# Reshaping an antibody against a Ruminococcus excisionase-family protein

Our target was a DNA-binding domain protein of the excisionase family from Ruminococcus, possibly just one domain of it.

Target sequence: MALTKKSYNKMFKNYPDVVSAKDVAEMVGIGLKKAYRLLRTGEIRAFRCGNTFKAAKIEVIEYIYVRQCAQQKGDDPDKK

Starting antibody Fv: VH: DVQLVESGGGLVQPGGSRKLSCSASGFTFSSYEMHWVRQAPEKGLEWVAYIVDSGSEQYYADTVKGRFTISRDDPKNTLFLQMTSLRSEDTAMYYCVRVGWGDGSPLLDFWGQGTTLTVSS VL: DIVMTQATSSVPVTPGESVSISCRSSKSYPGNYALKLLYWFLQRPGQSPQLLIYRGSNRFSGVPDRFSGSGSGTAFTLTISRLEAEDVGVYYCMQTSEDSFTFGAGTKLELK

Folding the sequences together gives this model.
């Protein structure tokens, strides 16, 4: 069963509202290099602070949720 | 004021090698990620490669992996594309592209005039 | 890999009319997530491509408000209201992913 966005909010309650690339890697369960790629390409909406990237926690949760839904359905969720 | 000028194209035989250059001016080159994007008449626009602002990471389209190398020389404000094992399908206009940033997204916001590579037997 | 499809290769147009250019992505996400990864470019005759729209609907600096982007699911539209002669050229959609930047084949607007 796919988790809801509210369930992800609870799961990540101890992360700050603005997260680092390291936090993104931990939350998504990926390597740091891949986390930077998601931020650099805009797959996860981010803002740049010099050479570092930050993202709102809600954007990371949206990314996780969207990928989980696509994997479970296999098709366009807008069929309904 | 921003300028990107590509060079190094021309006619090359299949299997050959070529190095493209892009000279940048009018902005702080070292602060920007840079891309190569190519345009073949039959296929339109195709992303080729990008290099991060620090130069430490490079990414390539599957169609060029193992054959092309993107690099930068920040003191000289120059971007490079080293191409080897060239094929006829590499025939294209090659654009040097600067990547800006807006609303959390990379912006391919300035493109050079391009340099034409022709791979012909 | 994402495949971006612009089914219409050419559209004859007349200044003053409104025209829509369609683009479809092979990859689907819930709601409008895919739209946030969508870009539009214009290549006028003899010129390099220029950025028009990013994040599906945001106009790049200097782009007139007659250009608007929209979409949902896998279907995206660029609409040009009150078309001007200088708007002719080839329009490309593009979608980003972690590994790639994928362009559609282009849709040419030409006078007549």
């Amino acid at each position: 069963m796919a988790l809801t966005k509210k369930s992800y909010n609870k799961m990540f309650k101890n992360y700050p509202d603005v997260v680092s690339a390291k936090d993104v890697a931990e939350m998504v369960g990926i390597g740091l290099k891949k986390a930077y790629r998601l931020l650099r390409t805009g797959e996860i909406r981010a803002f740049r602070c010099g050479n570092t990237f930050k993202a709102a926690k809600i954007e990371v949760i949206e990314y996780i949720y969207v990928r989980q839904c696509a994997q479970q359905k296999g098709d366009d969720p807008d069929k309904k | 004021d921003v300028q990107l000028v590509e060079s190094g194209g021309g006619l090359v035989q299949p299997g050959g090698s070529r190095k493209l250059s892009c000279s940048a001016s009018g902005f702080t080159f070292s602060s920007y990620e840079m891309h190569w994007v190519r345009q073949a008449p039959e296929k339109g626009l195709e992303w080729v490669a990008y290099i991060v602002d620090s130069g430490s990471e490079q990414y390539y389209a599957d169609t060029v992996k193992g054959r092309f190398t993107i690099s930068r020389d920040d003191p000289k404000n120059t971007l490079f594309l080293q191409m080897t094992s060239l094929r006829s399908e590499d025939t294209a206009m090659y654009y040097c592209v600067r990547v800006g940033w807006g609303d959390g997204s990379p912006l391919l916001d300035f493109w050079g005039q391009g340099t034409t590579l022709t791979v012909s037997s | 890999d994402i495949v971006m499809t612009q089914a219409t290769s050419s559209v004859p147009v007349t200044p003053g009319e409104s025209v829509s250019i369609s683009c479809r992505s092979s990859k689907s996400y819930p709601g409008n997530y895919a739209l946030k990864l969508l870009y539009w470019f214009l290549q006028r005759p003899g010129q390099s491509p220029q950025l028009l729209i990013y994040r599906g609907s945001n106009r790049f600096s200097g782009v007139p408000d007659r250009f608007s982007g929209s979409g949902s699911g896998t279907a995206f539209t660029l609409t040009i209201s009150r078309l001007e002669a200088e708007d002719v050229g080839v329009y490309y959609c593009m979608q980003t992913s972690e590994d790639s930047f994928t362009f559609g084949a282009g849709t040419k607007l030409e006078l007549k």

The site ran from a helix bearing Lys33, Arg37, Arg40 and Thr41, past Glu43, Arg45 and Arg48, to another helix bearing Glu62 and Val66. Target residues carry no prefix here, while H: and L: mark the antibody's heavy and light chains, each numbered sequentially.

All the structures and binding effects we will discuss were computed, not measured. At each step a script made one or two swaps in the best design so far, which we will call the template.

## 1. H:Glu33Pro

We began in CDR-H1 with H:Glu33Pro, replacing a glutamate that formed salt bridges with Arg40 and Arg48. The variant ranked worse. It had no reliable pose to inspect, but proline removes the charge and constrains the backbone, and either could have mattered.

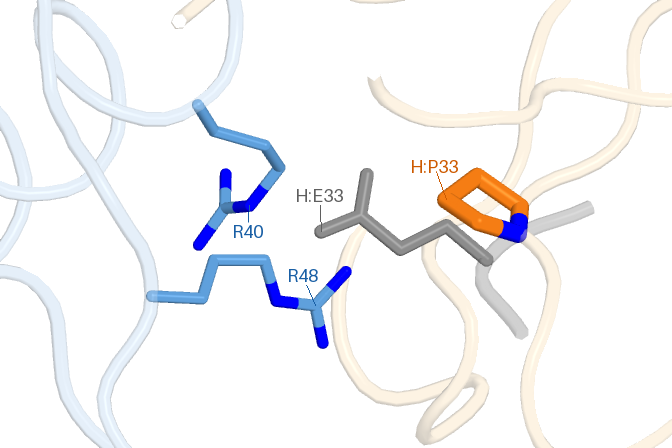
H:Glu33Pro is shown with Arg40 and Arg48, with the old side chain gray, the new one orange and target residues blue. In every panel, a dashed line is a polar contact in that particular model; the description keeps to bonds found in a majority of the models.

## 2. H:Glu33Asp + H:Tyr50Trp

Next came H:Glu33Asp + H:Tyr50Trp, changing that same glutamate and a CDR-H2 tyrosine that only grazed Arg40 and Thr41. The modelled interface improved, and this became the template.

The shorter aspartate kept just the Arg40 bridge, the tryptophan packed against Arg40 and Thr41, and H:Glu57 gained a bridge to Lys33. A broader ring plausibly covered this surface better, though we cannot divide the credit between the swaps.

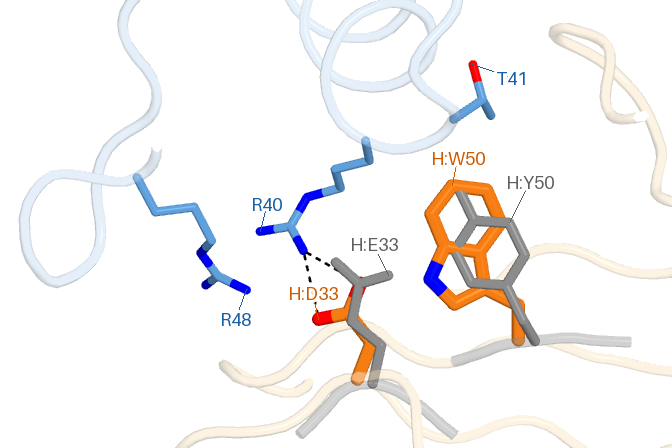
H:Glu33Asp + H:Tyr50Trp is shown with Arg40, Thr41 and Arg48.

## 3. H:Trp101Leu + L:Tyr29Leu

H:Trp101Leu + L:Tyr29Leu exchanged two aromatics. The CDR-H3 tryptophan lay against Arg40, Ala46, Arg48 and Phe53 and hydrogen-bonded to the Ala46 backbone. The CDR-L1 tyrosine packed on Val66 and Arg67, hydrogen-bonding to the latter.

Predicted binding was reduced. H:Leu101 rested on Phe47 instead, and L:Leu29 merely brushed Val66 and Ala70. Leucine offers neither a flat face nor a side-chain hydrogen bond, so either swap could have been costly.

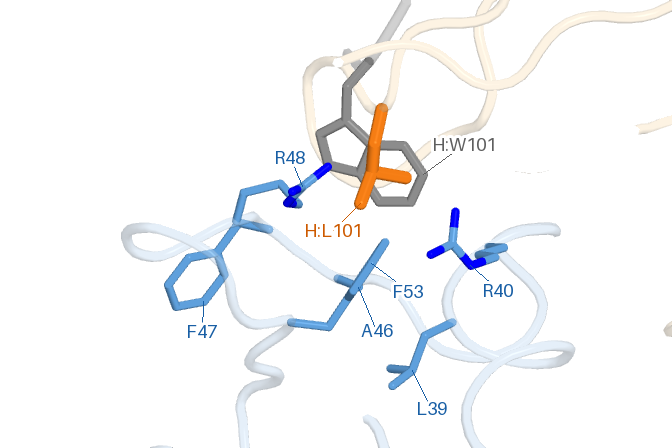
H:Trp101Leu is shown with Arg40, Ala46, Phe47, Arg48 and Phe53.

## 4. H:Gly104Trp + L:Arg55Asp

In H:Gly104Trp + L:Arg55Asp, the CDR-H3 glycine had lightly touched Gly42, Arg45 and Ala46, while the CDR-L2 arginine had packed against Arg45 despite their like charges.

This pair ranked far worse and gave no dependable pose. An acid facing Arg45 looked sensible on paper, but any benefit may have been swamped by putting tryptophan where there had been no side chain.

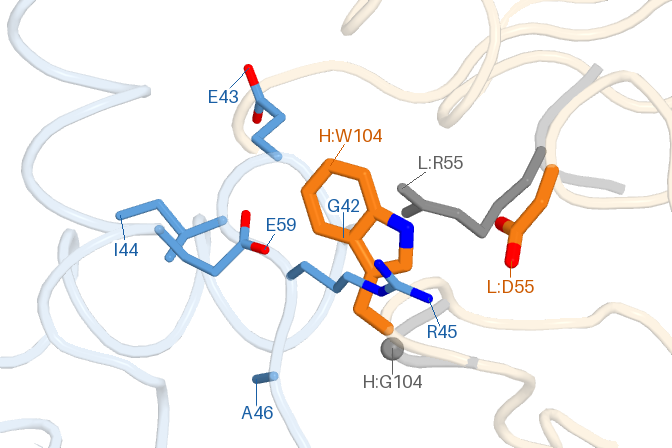
H:Gly104Trp + L:Arg55Asp is laid onto the template's pose, with Gly42, Glu43, Arg45, Ala46 and Glu59.

## 5. H:Asp33Gln + H:Gly104Tyr

H:Asp33Gln + H:Gly104Tyr changed the aspartate bridging to Arg40 and the glycine beside Arg45. The modelled interface deteriorated sharply.

Glutamine hardly reached Arg40. The tyrosine packed on Ala46 and Phe47, but H:Asp103 lost its bridge to Arg45 and H:Pro106 its packing on Arg40. Lost charge pairing and a displaced loop probably outweighed the gains, which included a bridge from L:Lys36 to Glu59.

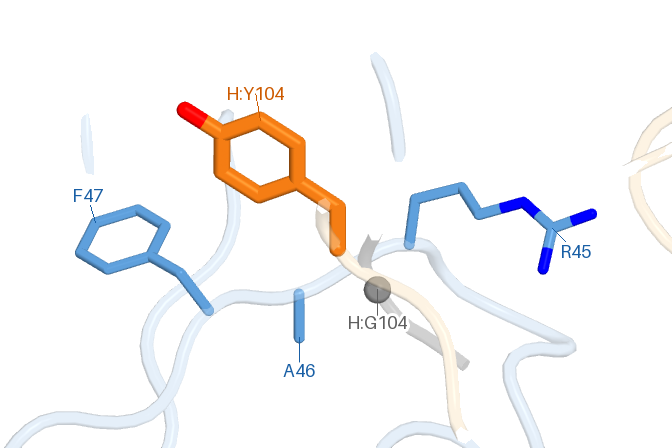
H:Gly104Tyr is shown with Arg45, Ala46 and Phe47.

## 6. H:Glu57Tyr + L:Ser97Asn

Then came H:Glu57Tyr + L:Ser97Asn. The CDR-H2 glutamate packed and formed a salt bridge with Lys33, and the CDR-L3 serine skimmed Thr41 and Glu43. Predicted binding was improved, and both swaps were carried forward.

The tyrosine lay against Lys33 and Tyr36, and the asparagine hydrogen-bonded to Arg67. New hydrogen bonds also joined H:Gln58 and H:Tyr59 to Lys33. Together, these contacts apparently more than repaid the missing salt bridge.

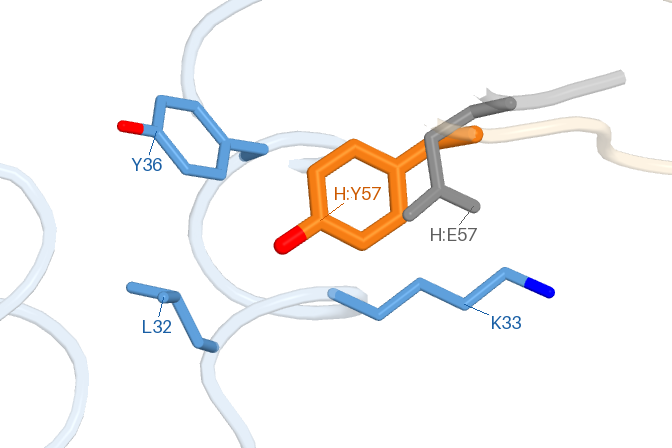
H:Glu57Tyr is shown with Leu32, Lys33 and Tyr36.

## 7. H:Pro106Asp + L:Tyr29Asp

H:Pro106Asp + L:Tyr29Asp put acids near arginines. The CDR-H3 proline had packed on Arg40 and Thr41, and the tyrosine had touched Ala70 and both packed and hydrogen-bonded with Arg67.

The result ranked far worse, with no trustworthy pose. One likely lesson was that opposite charge cannot simply replace packing, since burying a carboxylate costs it its water.

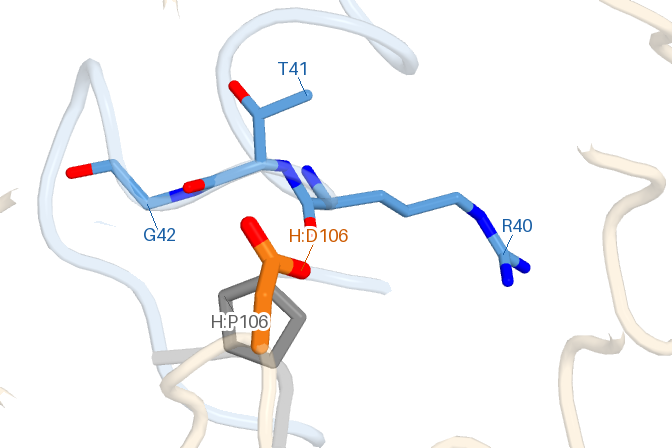
H:Pro106Asp is laid onto the template's pose, with Arg40, Thr41 and Gly42.

## 8. H:Tyr57Leu + L:Tyr29Trp

With H:Tyr57Leu + L:Tyr29Trp, we replaced one tyrosine lying on Lys33 and Tyr36 and another contacting Arg67 and Ala70. The modelled interface deteriorated.

Leucine kept the same partners, and tryptophan packed on Val66 and Arg67. However, Arg67 lost its hydrogen bonds to both L:Tyr29 and L:Asn97, and L:Lys27 came near its positive charge. That may explain the decline, despite new contacts from L:Glu98 to Lys34 and Arg37.

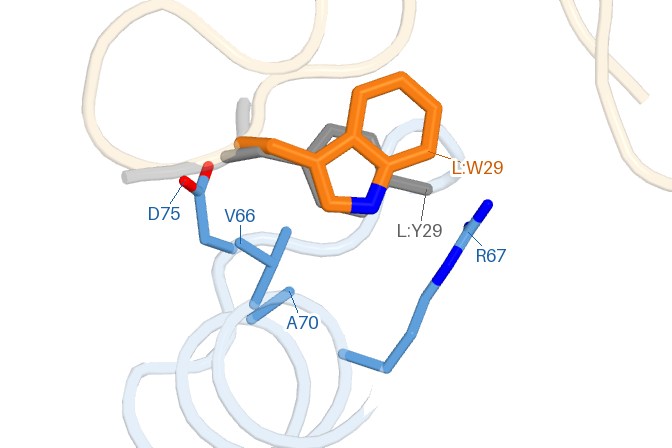
L:Tyr29Trp is shown with Val66, Arg67, Ala70 and Asp75.

## 9. H:Gly104Leu

H:Gly104Leu changed only the glycine that grazed Gly42, Arg45 and Ala46. Predicted binding was greatly reduced.

Leucine packed on Arg45 and Phe47, but the H:Asp103 bridge to Arg45 vanished, as it had with tyrosine here. L:Thr96 also lost its hydrogen bond to the Thr41 backbone. This isolated swap suggested that the loop needed glycine's small size or backbone freedom.

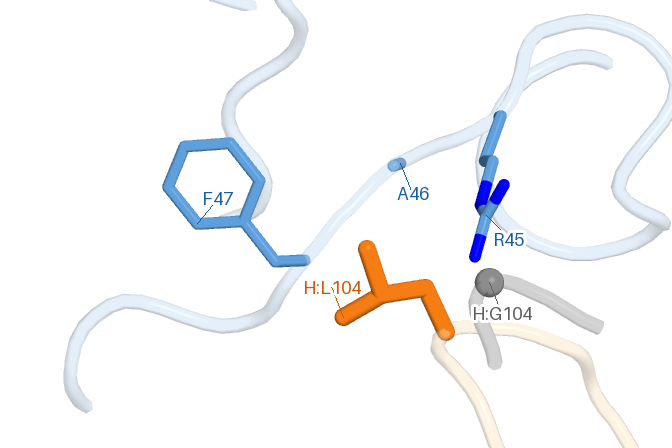
H:Gly104Leu is shown with Arg45, Ala46 and Phe47.

## 10. L:Gly31Asp

L:Gly31Asp replaced a CDR-L1 glycine with no stable target contact. The variant ranked better and took over as the template.

The aspartate formed a salt bridge with Lys5 and packed against Glu62, while L:Tyr33 gained packing on Glu43. Those additions seemingly outweighed the repulsion expected from Glu62.

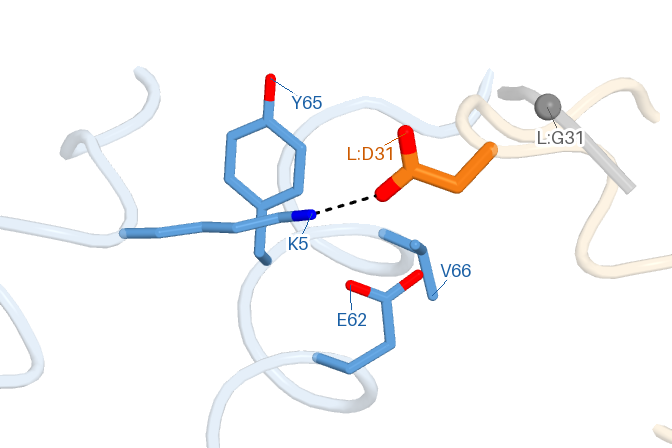
L:Gly31Asp is shown with Lys5, Glu62, Tyr65 and Val66.

## 11. L:Tyr33Asn

Nearby, L:Tyr33Asn changed a tyrosine that packed on Glu43 and Val66 and hydrogen-bonded to Arg67 and the Glu43 backbone. The modelled interface deteriorated markedly.

Asparagine retained only Val66. L:Tyr29 also lost its hydrogen bond to Arg67, and L:Asp31 its packing on Glu62. The ring probably both spanned two parts of the target and supported its own loop.

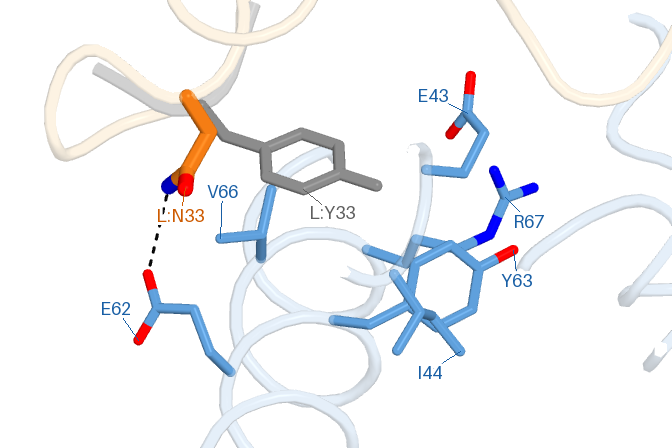
L:Tyr33Asn is shown with Glu43, Glu62, Val66 and Arg67.

## 12. H:Trp101Leu + L:Asn97Ser

H:Trp101Leu + L:Asn97Ser replaced the tryptophan nestled among Arg40, Ala46, Arg48 and Phe53, along with the asparagine bonded to Arg67. Predicted binding was much reduced.

Leucine barely met Phe53, and serine only brushed Glu43. Both designs with H:Leu101 had now ranked lower, which pointed toward the large ring, although neither tested it alone.

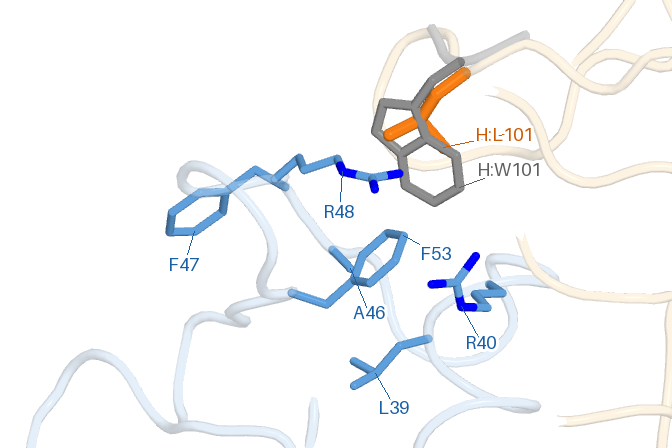
H:Trp101Leu is shown with Arg40, Ala46, Phe47, Arg48 and Phe53.

## 13. H:Trp50Gln + L:Asn97Gln

In H:Trp50Gln + L:Asn97Gln, the tryptophan had covered Arg37, Arg40 and Thr41, and the asparagine had hydrogen-bonded to Arg67. The pair ranked far worse.

The pose shifted, leaving H:Gln50 without a lasting contact and L:Gln97 just skimming Glu43. The hydrogen bonds from H:Gln58 and H:Tyr59 to Lys33 went too. Losing the ring, lengthening the amide, or both may have unseated the antibody.

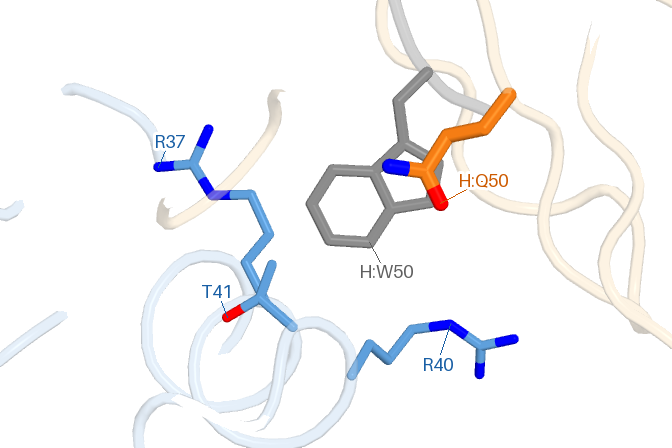
H:Trp50Gln is shown with Arg37, Arg40 and Thr41.

## 14. L:Leu35Phe

L:Leu35Phe changed a CDR-L1 leucine that made no consistent contact with the target. The modelled interface improved, giving us a new template.

Phenylalanine made no consistent contact either. It might have steadied the loop, but the contacts did not explain the gain.

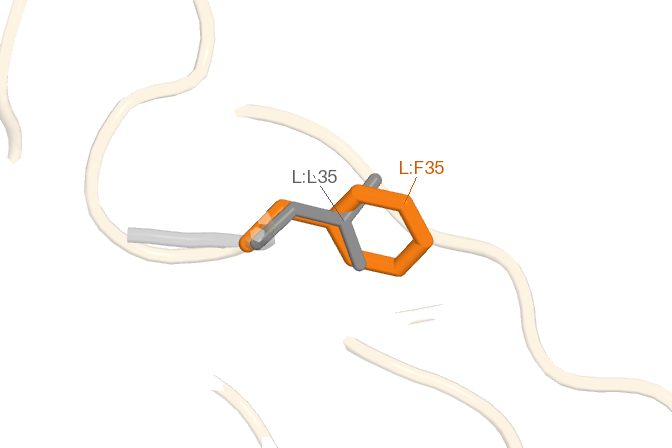
L:Leu35Phe is shown with no target residue near enough to draw.

## 15. H:Asp53Trp

Back in CDR-H2, H:Asp53Trp replaced an aspartate bridging to both Arg40 and Arg48. Predicted binding fell steeply, and no convincing pose emerged. Presumably a bulky neutral ring could not stand in for a compact acid between two arginines.

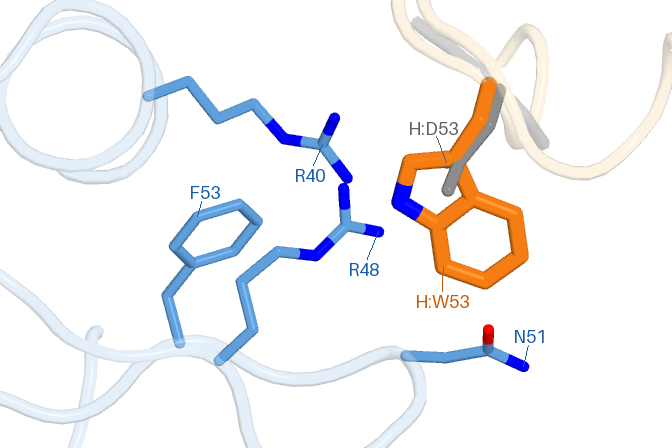
H:Asp53Trp is laid onto the template's pose, with Arg40, Arg48, Asn51 and Phe53.

## 16. H:Asp53Lys + L:Lys27Ser

H:Asp53Lys + L:Lys27Ser changed that same bridging aspartate and a CDR-L1 lysine resting on Gln72. This variant ranked far worse.

The new lysine packed on Asn51 and hydrogen-bonded to the Gly50 backbone, but sat close to positively charged Arg48. The serine found no regular partner, and CDR-L1 lost contacts with Lys5, Tyr65 and Arg67. Charge reversal was a likely culprit, though the serine may have contributed.

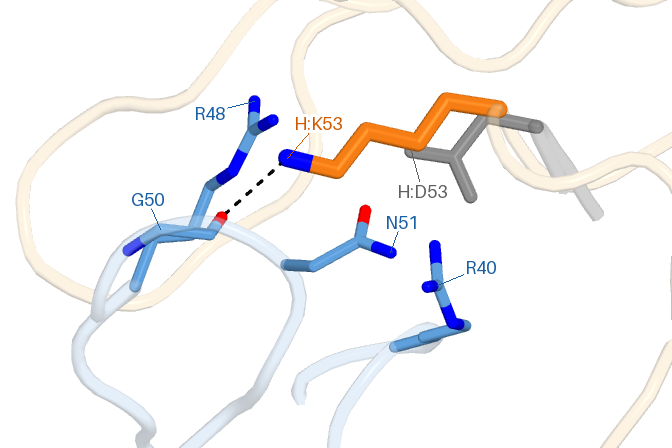
H:Asp53Lys is shown with Arg40, Arg48, Gly50 and Asn51.

## 17. L:Ser28Asn + L:Glu98Tyr

In L:Ser28Asn + L:Glu98Tyr, the CDR-L1 serine had shared a backbone-to-backbone hydrogen bond with Gln71. The CDR-L3 glutamate had bridged to Arg67 and bonded through its backbone to Glu43.

The modelled interface deteriorated severely, leaving no credible pose. Losing the acid or crowding its site could account for this, but we could not separate the swaps.

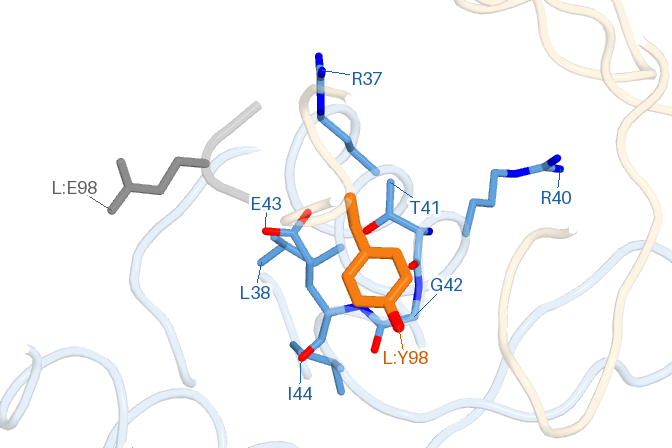
L:Glu98Tyr is laid onto the template's pose, with Arg37, Leu38, Arg40, Thr41 and Glu43.

## What this target wants

The best design came from step 14 and carried H:Glu33Asp + H:Tyr50Trp + H:Glu57Tyr + L:Gly31Asp + L:Leu35Phe + L:Ser97Asn. It ranked far better than the start, with a confidently predicted interface.

Final design: VH: DVQLVESGGGLVQPGGSRKLSCSASGFTFSSYDMHWVRQAPEKGLEWVAWIVDSGSYQYYADTVKGRFTISRDDPKNTLFLQMTSLRSEDTAMYYCVRVGWGDGSPLLDFWGQGTTLTVSS VL: DIVMTQATSSVPVTPGESVSISCRSSKSYPDNYAFKLLYWFLQRPGQSPQLLIYRGSNRFSGVPDRFSGSGSGTAFTLTISRLEAEDVGVYYCMQTNEDSFTFGAGTKLELK

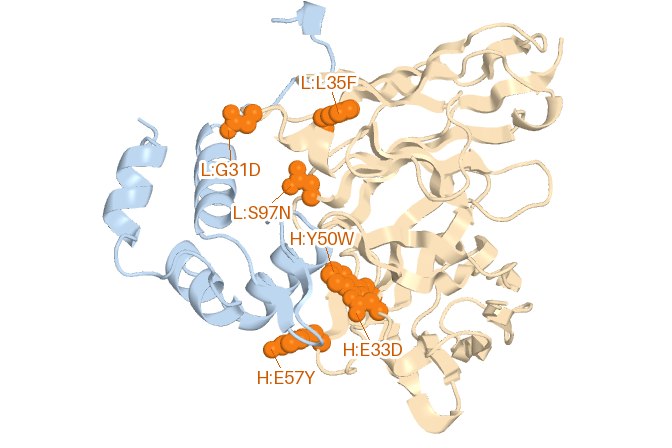
The whole final complex is shown with the target pale blue, the antibody pale orange and side chains that differ from the start as orange spheres.

So what did the predictions favor? Around Arg40 and Arg48, they favored short acids at H:33 and H:53, with broad rings at H:50 and H:101 and proline at H:106 providing the packing. Tyrosines at H:57 and H:59 covered Lys33, while aspartates at H:103 and L:99 paired with Arg45 and with Lys34 and Arg37, respectively.

Around Val66 and Arg67, they favored tyrosines at L:29 and L:33 that could both pack and hydrogen-bond, backed by asparagine at L:97 and an acid at L:98. Aspartate at L:31 reached Lys5, and phenylalanine at L:35 helped for reasons unknown.

The clearest warnings came from single swaps: avoid bulk at H:104, and avoid losing the acid at H:53 or the ring at L:33. Paired swaps argued more tentatively against trading the other packing residues for smaller or charged ones. In these models, the target's arginines were best met by well-placed acids and aromatic surfaces together.